Nanobody variants against a Geobacteraceae response regulator receiver protein

The target is a response regulator receiver protein from Geobacteraceae: MKKQRILVIDDDQTITTLLEGILEWAGFEVCLAGNAAEANKYIWDGVKPALIILDVMMPFLSGEKVAEIYKSNEATRDIPILYASAKSEGELQALVELTGACGYLQKPFGASRVVAAVRKILG

The starting nanobody is: EVQLVESGGGLVQPGGSLTLSCAASGFSIIGYFMAWYRQAPGKKRELVAFIEDNGNTIGMDSVKGRFTISRDNAKNSVYLQMNSLRAEDTAVYYCAAFDILLRRQSWGQGTLVTVSS

All structures and binding outcomes here are predictions, with no experimental measurements behind them.

Step 1 puts serine in place of both Phe50 and Arg104 of the binder. Modelled with the target, the variant seems a far weaker binder than the start, which remains the template for further mutations. Phe50 in CDR2 lies against target Leu18, Gly110 and Ala111, while Arg104 in CDR3 only grazes Thr14. The variant cannot be placed reliably; lost hydrophobic packing is a plausible cause, though neither mutation is tested alone.

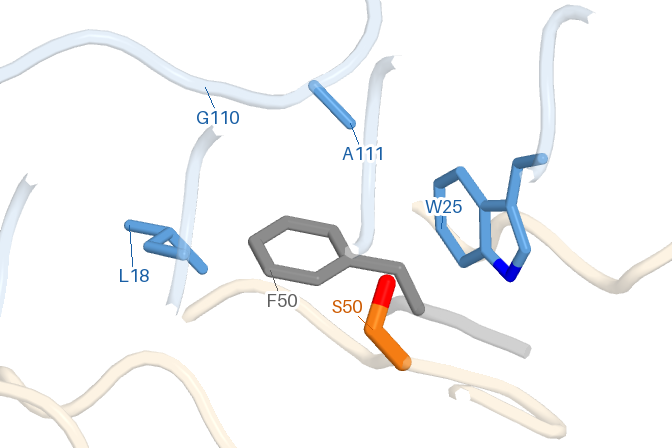
Serine in place of Phe50, with the old side chain gray, the new one orange, and target Leu18, Trp25, Gly110 and Ala111 blue. Dashes in these pictures mark polar contacts in a single prediction; only those that persist from model to model count as bonds in the text.

Step 2 has leucine in place of Ile58, which, per the model, probably enhances recognition greatly. Isoleucine at this CDR2 position only brushes target Ser112, whereas leucine rests against Trp25 and Ala111. Moving the branch one carbon outward apparently lets the side chain reach this nonpolar patch. The variant becomes the template.

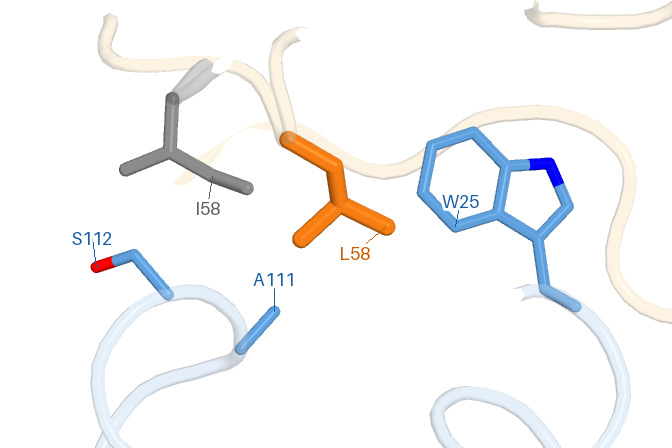
Leucine in place of Ile58, beside target Trp25, Ala111 and Ser112.

Carrying tyrosine in place of Phe98 in step 3, the nanobody is predicted to bind far more weakly than the template. The CDR3 phenylalanine covers target Thr17 and Leu18, and with tyrosine no dependable complex emerges. The added hydroxyl may be too bulky or too polar to bury there. Phe98 stays.

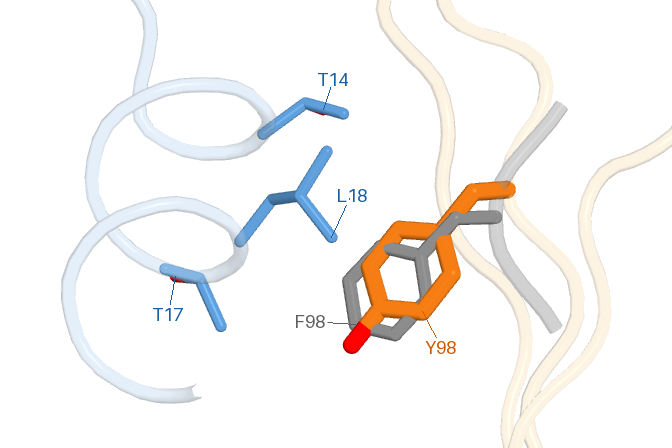
Tyrosine in place of Phe98, near target Thr14, Thr17 and Leu18.

Step 4 models lysine in place of Arg103 and tryptophan in place of Arg104, and the pair appears to impair binding. Both CDR3 positions merely skim target Thr14 before and after, and binder Gln105 even gains a hydrogen bond to it. The contacts do not explain the decline, and the template is unchanged.

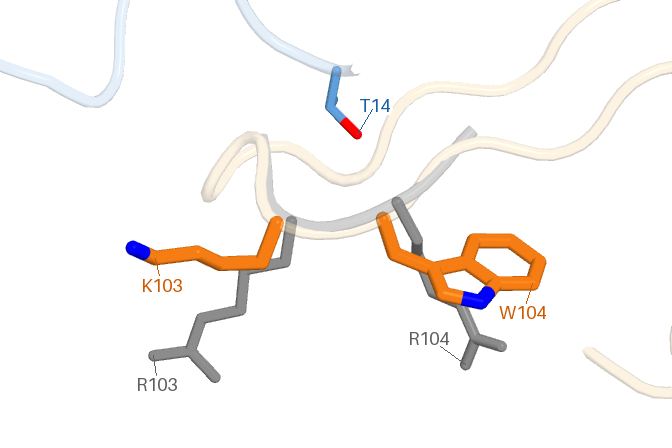
Lysine and tryptophan in place of Arg103 and Arg104, with target Thr14.

Step 5 combines histidine in place of Phe33, isoleucine in place of Phe50 and lysine in place of Asn56. Predicted binding resembles that of the template, which is retained. In CDR1, position 33 trades packing against target Phe109 and Gly110 for a hydrogen bond to the Phe109 backbone. Binder Ile50 hardly reaches target Leu18 and Ala111, position 56 stays marginal to Ser112, and binder Glu52 gains contact with Gly110. Gains and losses may cancel.

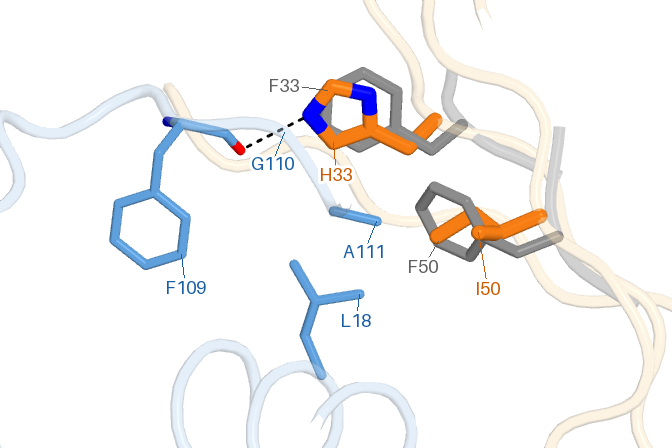
Histidine and isoleucine in place of Phe33 and Phe50, with target Leu18, Phe109, Gly110 and Ala111.

After step 6 puts valine in place of Glu52, methionine in place of Phe98 and valine in place of Leu102, computed affinity is much lower. In the template, Glu52 hydrogen-bonds to the backbone of target Ala111 and Ser112, while the two CDR3 residues together cover target Ile15, Thr17, Leu18 and Phe109. With polar and hydrophobic contacts altered at once, the variant finds no convincing placement and is dropped.

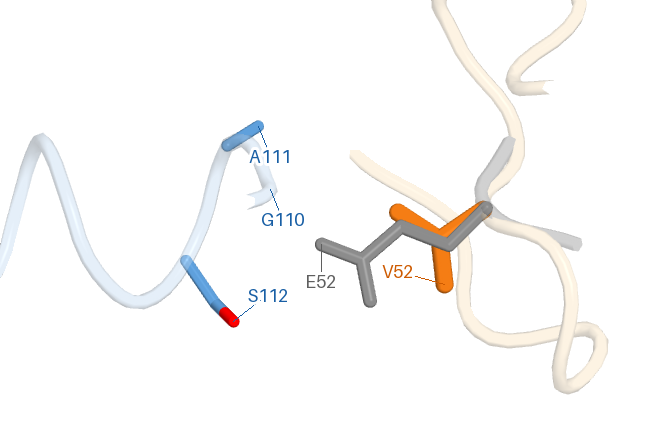
Valine in place of Glu52, overlaid on the template's pose near target Gly110, Ala111 and Ser112.

Step 7 has histidine in place of Phe33 and phenylalanine in place of Arg104. In the modelled complex it seems a much weaker binder, and it is not kept. Its position is too uncertain to show what replaces Phe33's packing against target Phe109 and Gly110. Histidine is tolerated in step 5, which casts suspicion on Phe104, although the arginine's faint contact with target Thr14 offers no explanation.

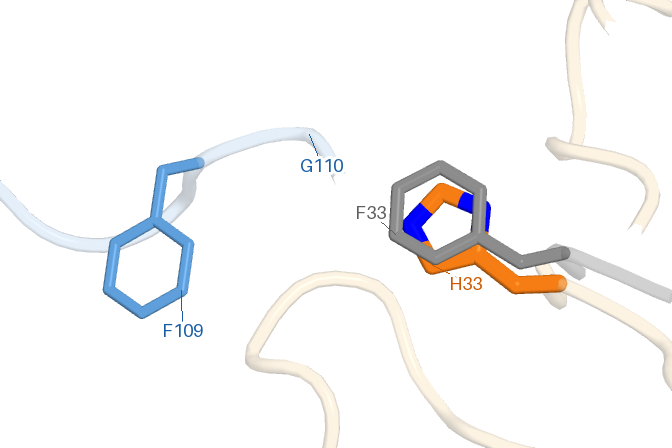
Histidine in place of Phe33, beside target Phe109 and Gly110.

Step 8 brings alanine in place of Tyr32, histidine in place of Phe33 and lysine in place of Asn56. Per the model, recognition probably improves greatly. His33 hydrogen-bonds to the backbone of target Phe109 and keeps contact with Gly110. Binder Phe50, Glu52 and Ile100 gain packing against target Ile22, Gly110 and Phe109, respectively. Position 32 makes no lasting contact either way and position 56 still only grazes target Ser112, so any benefit from them is presumably indirect. All three mutations enter the template.

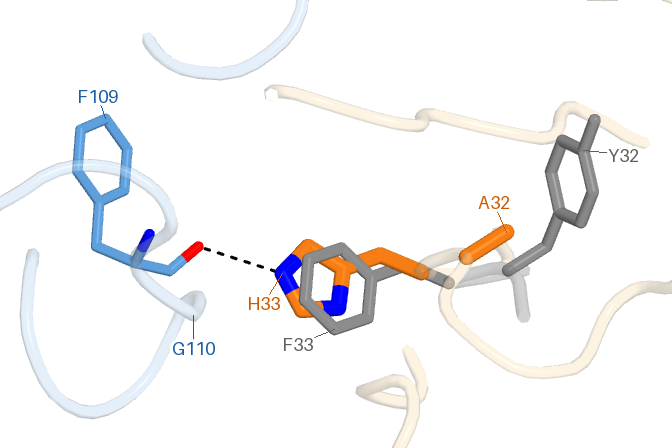
Histidine and alanine in place of Phe33 and Tyr32, with target Phe109 and Gly110.

With alanine in place of His33 in step 9, the nanobody is expected to be a weaker binder than the template. Alanine loses the contacts with target Phe109 and Gly110. Binder Phe50 also leaves target Ile22, and Glu52 loses its hydrogen bonds to Ser112, suggesting that a larger residue at 33 helps seat CDR2. The mutation is set aside.

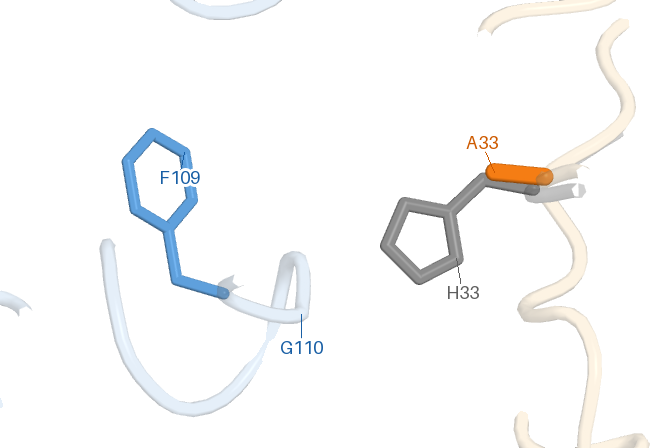
Alanine in place of His33, beside target Phe109 and Gly110.

Modelled in step 10 are methionine in place of His33 and isoleucine in place of Phe50, which together appear to enhance binding. Met33 gives up the backbone hydrogen bond but lies against target Leu18 and Gly110. Ile50 keeps target Ile22 and Ala111 while letting go of Leu18. Flexible methionine may fill the space that the ring at 50 vacates. This pair is carried forward as the template.

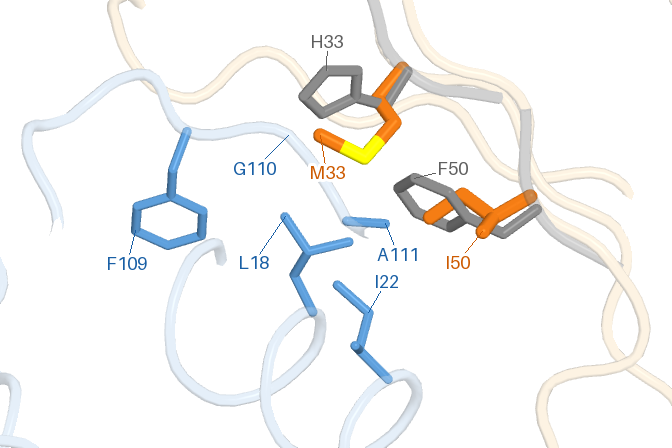
Methionine and isoleucine in place of His33 and Phe50, with target Leu18, Ile22, Phe109, Gly110 and Ala111.

Step 11 puts aspartate in place of Glu52, phenylalanine in place of Leu58 and isoleucine in place of Leu101. Predicted binding trails that of the template, which stands. Asp52, perhaps too short, loses target Gly110, Ala111 and Ser112. Phe58 newly reaches target Ile22 and Val115 but may crowd its neighbours, since binder Ile50 loses its packing and framework Leu47 leaves target Trp25. Position 101 meets target Pro108 either way.

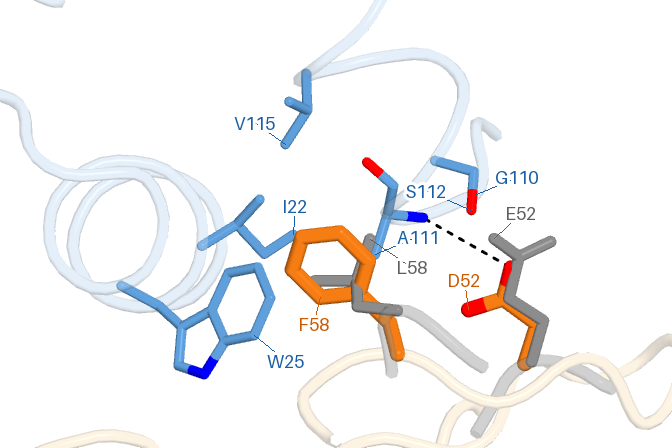
Phenylalanine and aspartate in place of Leu58 and Glu52, with target Ile22, Trp25, Ala111, Ser112 and Val115.

After step 12, with leucine in place of Ile50 and threonine in place of Leu58, modelled affinity is lower. Leu50 holds target Ile22 but not Ala111, and the smaller, more polar Thr58 keeps Ala111 while losing Trp25 and Ser112. Binder Glu52 also loses its bonds to Ser112. Thinner hydrophobic cover may loosen CDR2, and neither mutation is kept.

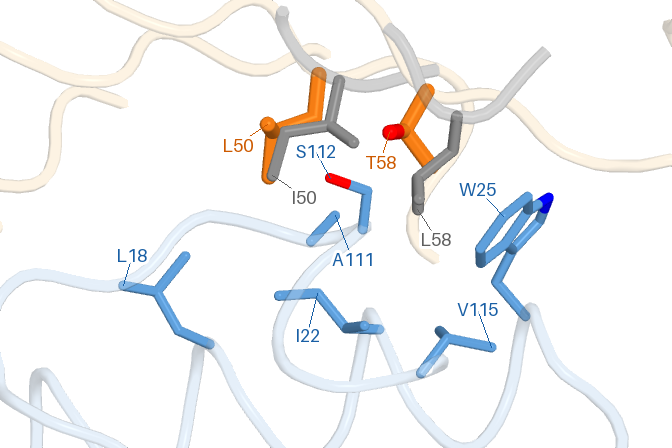
Leucine and threonine in place of Ile50 and Leu58, near target Ile22, Trp25, Ala111 and Ser112.

Step 13 has phenylalanine in place of Leu58, asparagine in place of Ile100 and tyrosine in place of Arg103. Modelled with the target, it seems a far weaker binder and is discarded. In the template, Ile100 nestles among target Ile15, Leu18, Lys107, Pro108 and Phe109, and Arg103 now forms a salt bridge with target Asp12. No trustworthy arrangement emerges, plausibly because an amide suits that largely nonpolar site poorly and tyrosine lacks the charge.

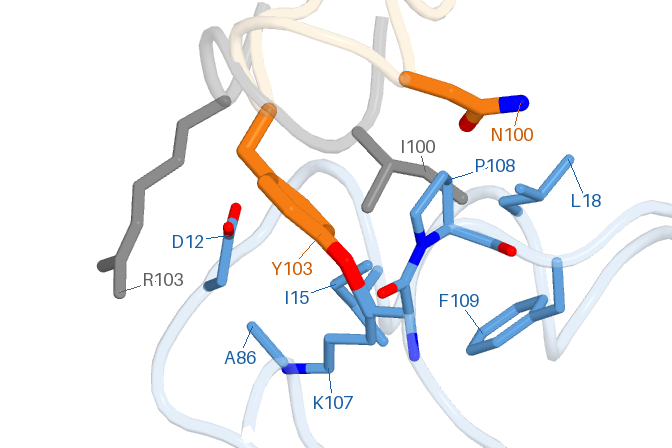
Asparagine and tyrosine in place of Ile100 and Arg103, with target Asp12, Ile15, Leu18, Lys107, Pro108 and Phe109.

Step 14 combines asparagine in place of Glu52, phenylalanine in place of Leu58 and threonine in place of Gln105. According to the model, recognition probably suffers badly. Asn52 loses the hydrogen bonds to target Ala111 and Ser112, and the shorter Thr105 bonds to target Thr14 instead of Gln13 and Thr17. Phe58 adds target Val115, but binder Ile50 again loses Ala111. The lost bonds may outweigh the new contacts, and the template stays.

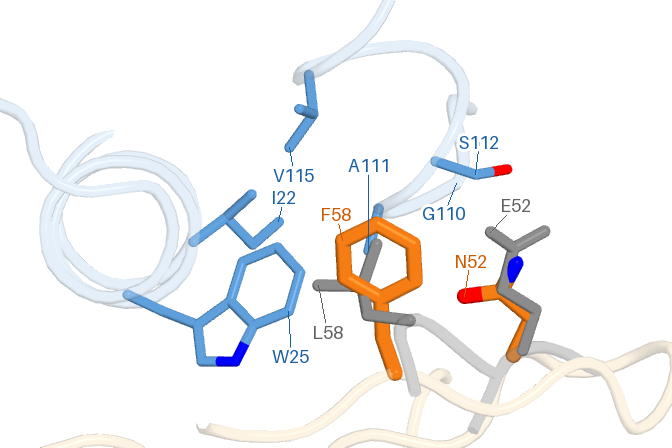
Phenylalanine and asparagine in place of Leu58 and Glu52, with target Trp25, Gly110, Ala111, Ser112 and Val115.

Carrying tryptophan in place of Met33 and tyrosine in place of Arg104, the step 15 variant is predicted to bind more weakly than the template. Trp33 adds contacts with target Phe109 and Ala111, yet binder Ile50 loses its packing and Glu52 its bond to the target Ser112 backbone, as though the large ring displaces CDR2. Position 104 keeps its backbone bond to target Thr14. Neither mutation is retained.

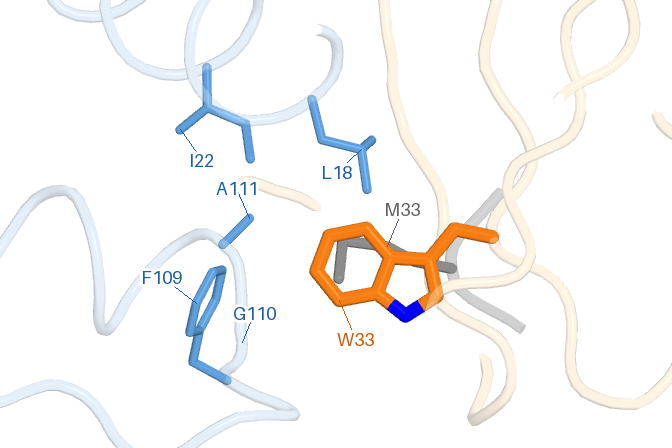
Tryptophan in place of Met33, among target Leu18, Ile22, Phe109, Gly110 and Ala111.

Step 16 models asparagine in place of Lys56 and glutamine in place of Arg104, and binding appears impaired. In the template, Lys56 now touches and hydrogen-bonds to target Ser112. The shorter asparagine does neither, and binder Glu52 loses its bonds to that serine too. Gln104 preserves the backbone bond to target Thr14, so the visible losses centre on Ser112, though the mutations are not separated. The template is unchanged.

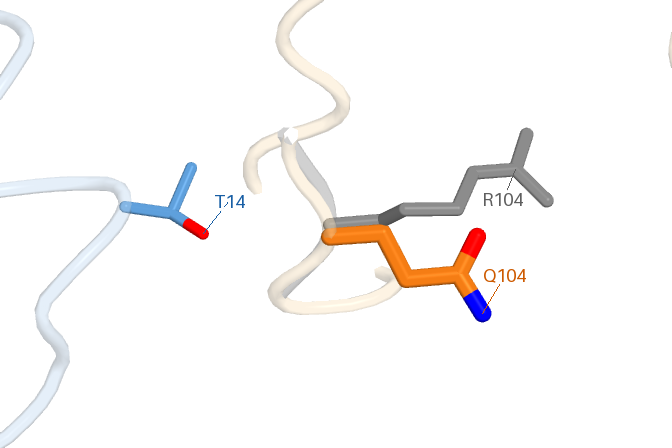
Glutamine in place of Arg104, beside target Thr14.

Step 17 puts leucine in place of Ile50, phenylalanine in place of Ile100 and isoleucine in place of Arg104. Computed binding falls far behind that of the template, which is kept. The variant has no well-defined bound position. A ring may not fit where Ile100 sits between target Ile15, Leu18 and the Lys107 to Phe109 loop, but the other mutations could contribute.

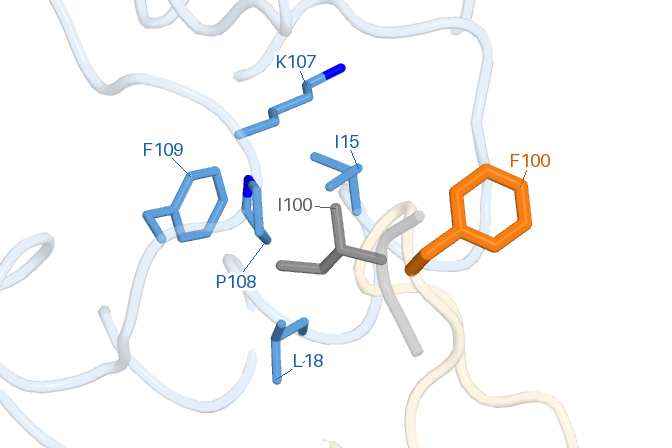
Phenylalanine in place of Ile100, overlaid on the template's pose among target Ile15, Leu18, Lys107, Pro108 and Phe109.

After step 18, with aspartate in place of Glu52 and tyrosine in place of Arg103, expected affinity is much lower. Asp52 only brushes target Gly110 and loses the hydrogen bonds to Ala111 and Ser112. Tyr103 still touches target Asp12 and bonds through its backbone to Thr14, but cannot form the salt bridge. Binder Gln105 also loses its bond to target Thr17. These polar losses probably add up, and the variant is dropped.

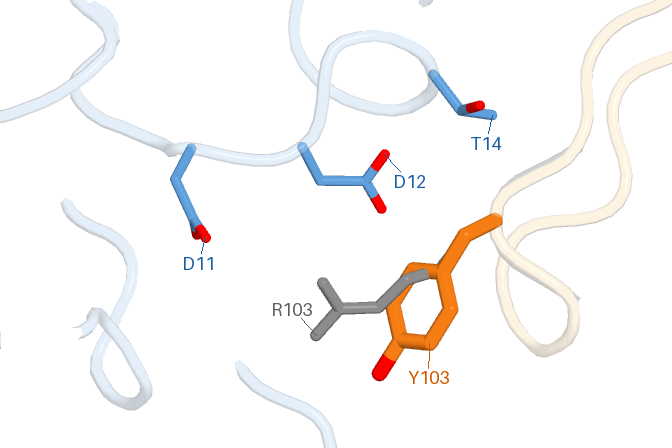
Tyrosine in place of Arg103, near target Asp11, Asp12 and Thr14.

The best design overall is the step 10 template, predicted to bind far better than the start and with a confidently modelled interface. It carries Ala32, Met33, Ile50, Lys56 and Leu58: EVQLVESGGGLVQPGGSLTLSCAASGFSIIGAMMAWYRQAPGKKRELVAIIEDNGKTLGMDSVKGRFTISRDNAKNSVYLQMNSLRAEDTAVYYCAAFDILLRRQSWGQGTLVTVSS

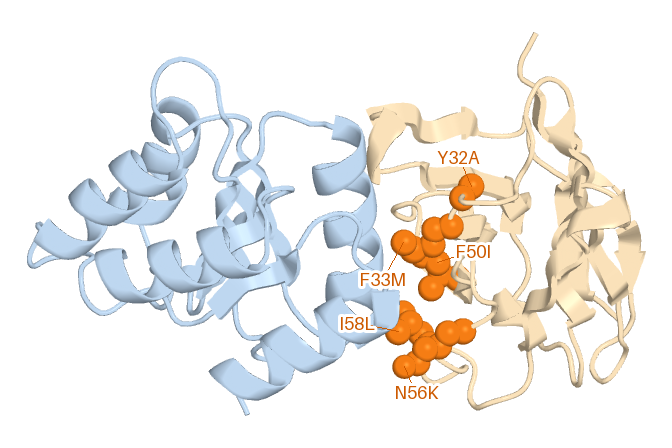
The whole final complex, with the target pale blue, the binder pale orange and side chains that differ from the start as orange spheres.

The predictions favor closely fitted hydrophobic side chains over target Leu18, Ile22, Trp25, Phe109 and Ala111. On the binder, that means leucine at 58 and phenylalanine at 98, both supported by single mutations, along with methionine at 33 paired with isoleucine at 50, isoleucine at 100 and framework Leu47.

Around this core they favor long polar side chains: Glu52 and Lys56 for target Ser112, Arg103 for target Asp12, and Gln105 for target Gln13 and Thr17. Framework Lys44, never varied, forms salt bridges with target Glu20 and Glu24.

The predictions disfavor tyrosine at binder position 98 and alanine at 33. With less certainty, because the mutations come in groups, they also disfavor shorter residues at 52, tryptophan at 33, phenylalanine or a small polar residue at 58 or 100, and replacement of Arg103. Every variant lacking Arg104 also fares worse, for reasons its contacts leave unclear. A larger side chain that touches more of this target tends to bring no predicted benefit when its neighbours lose their own contacts.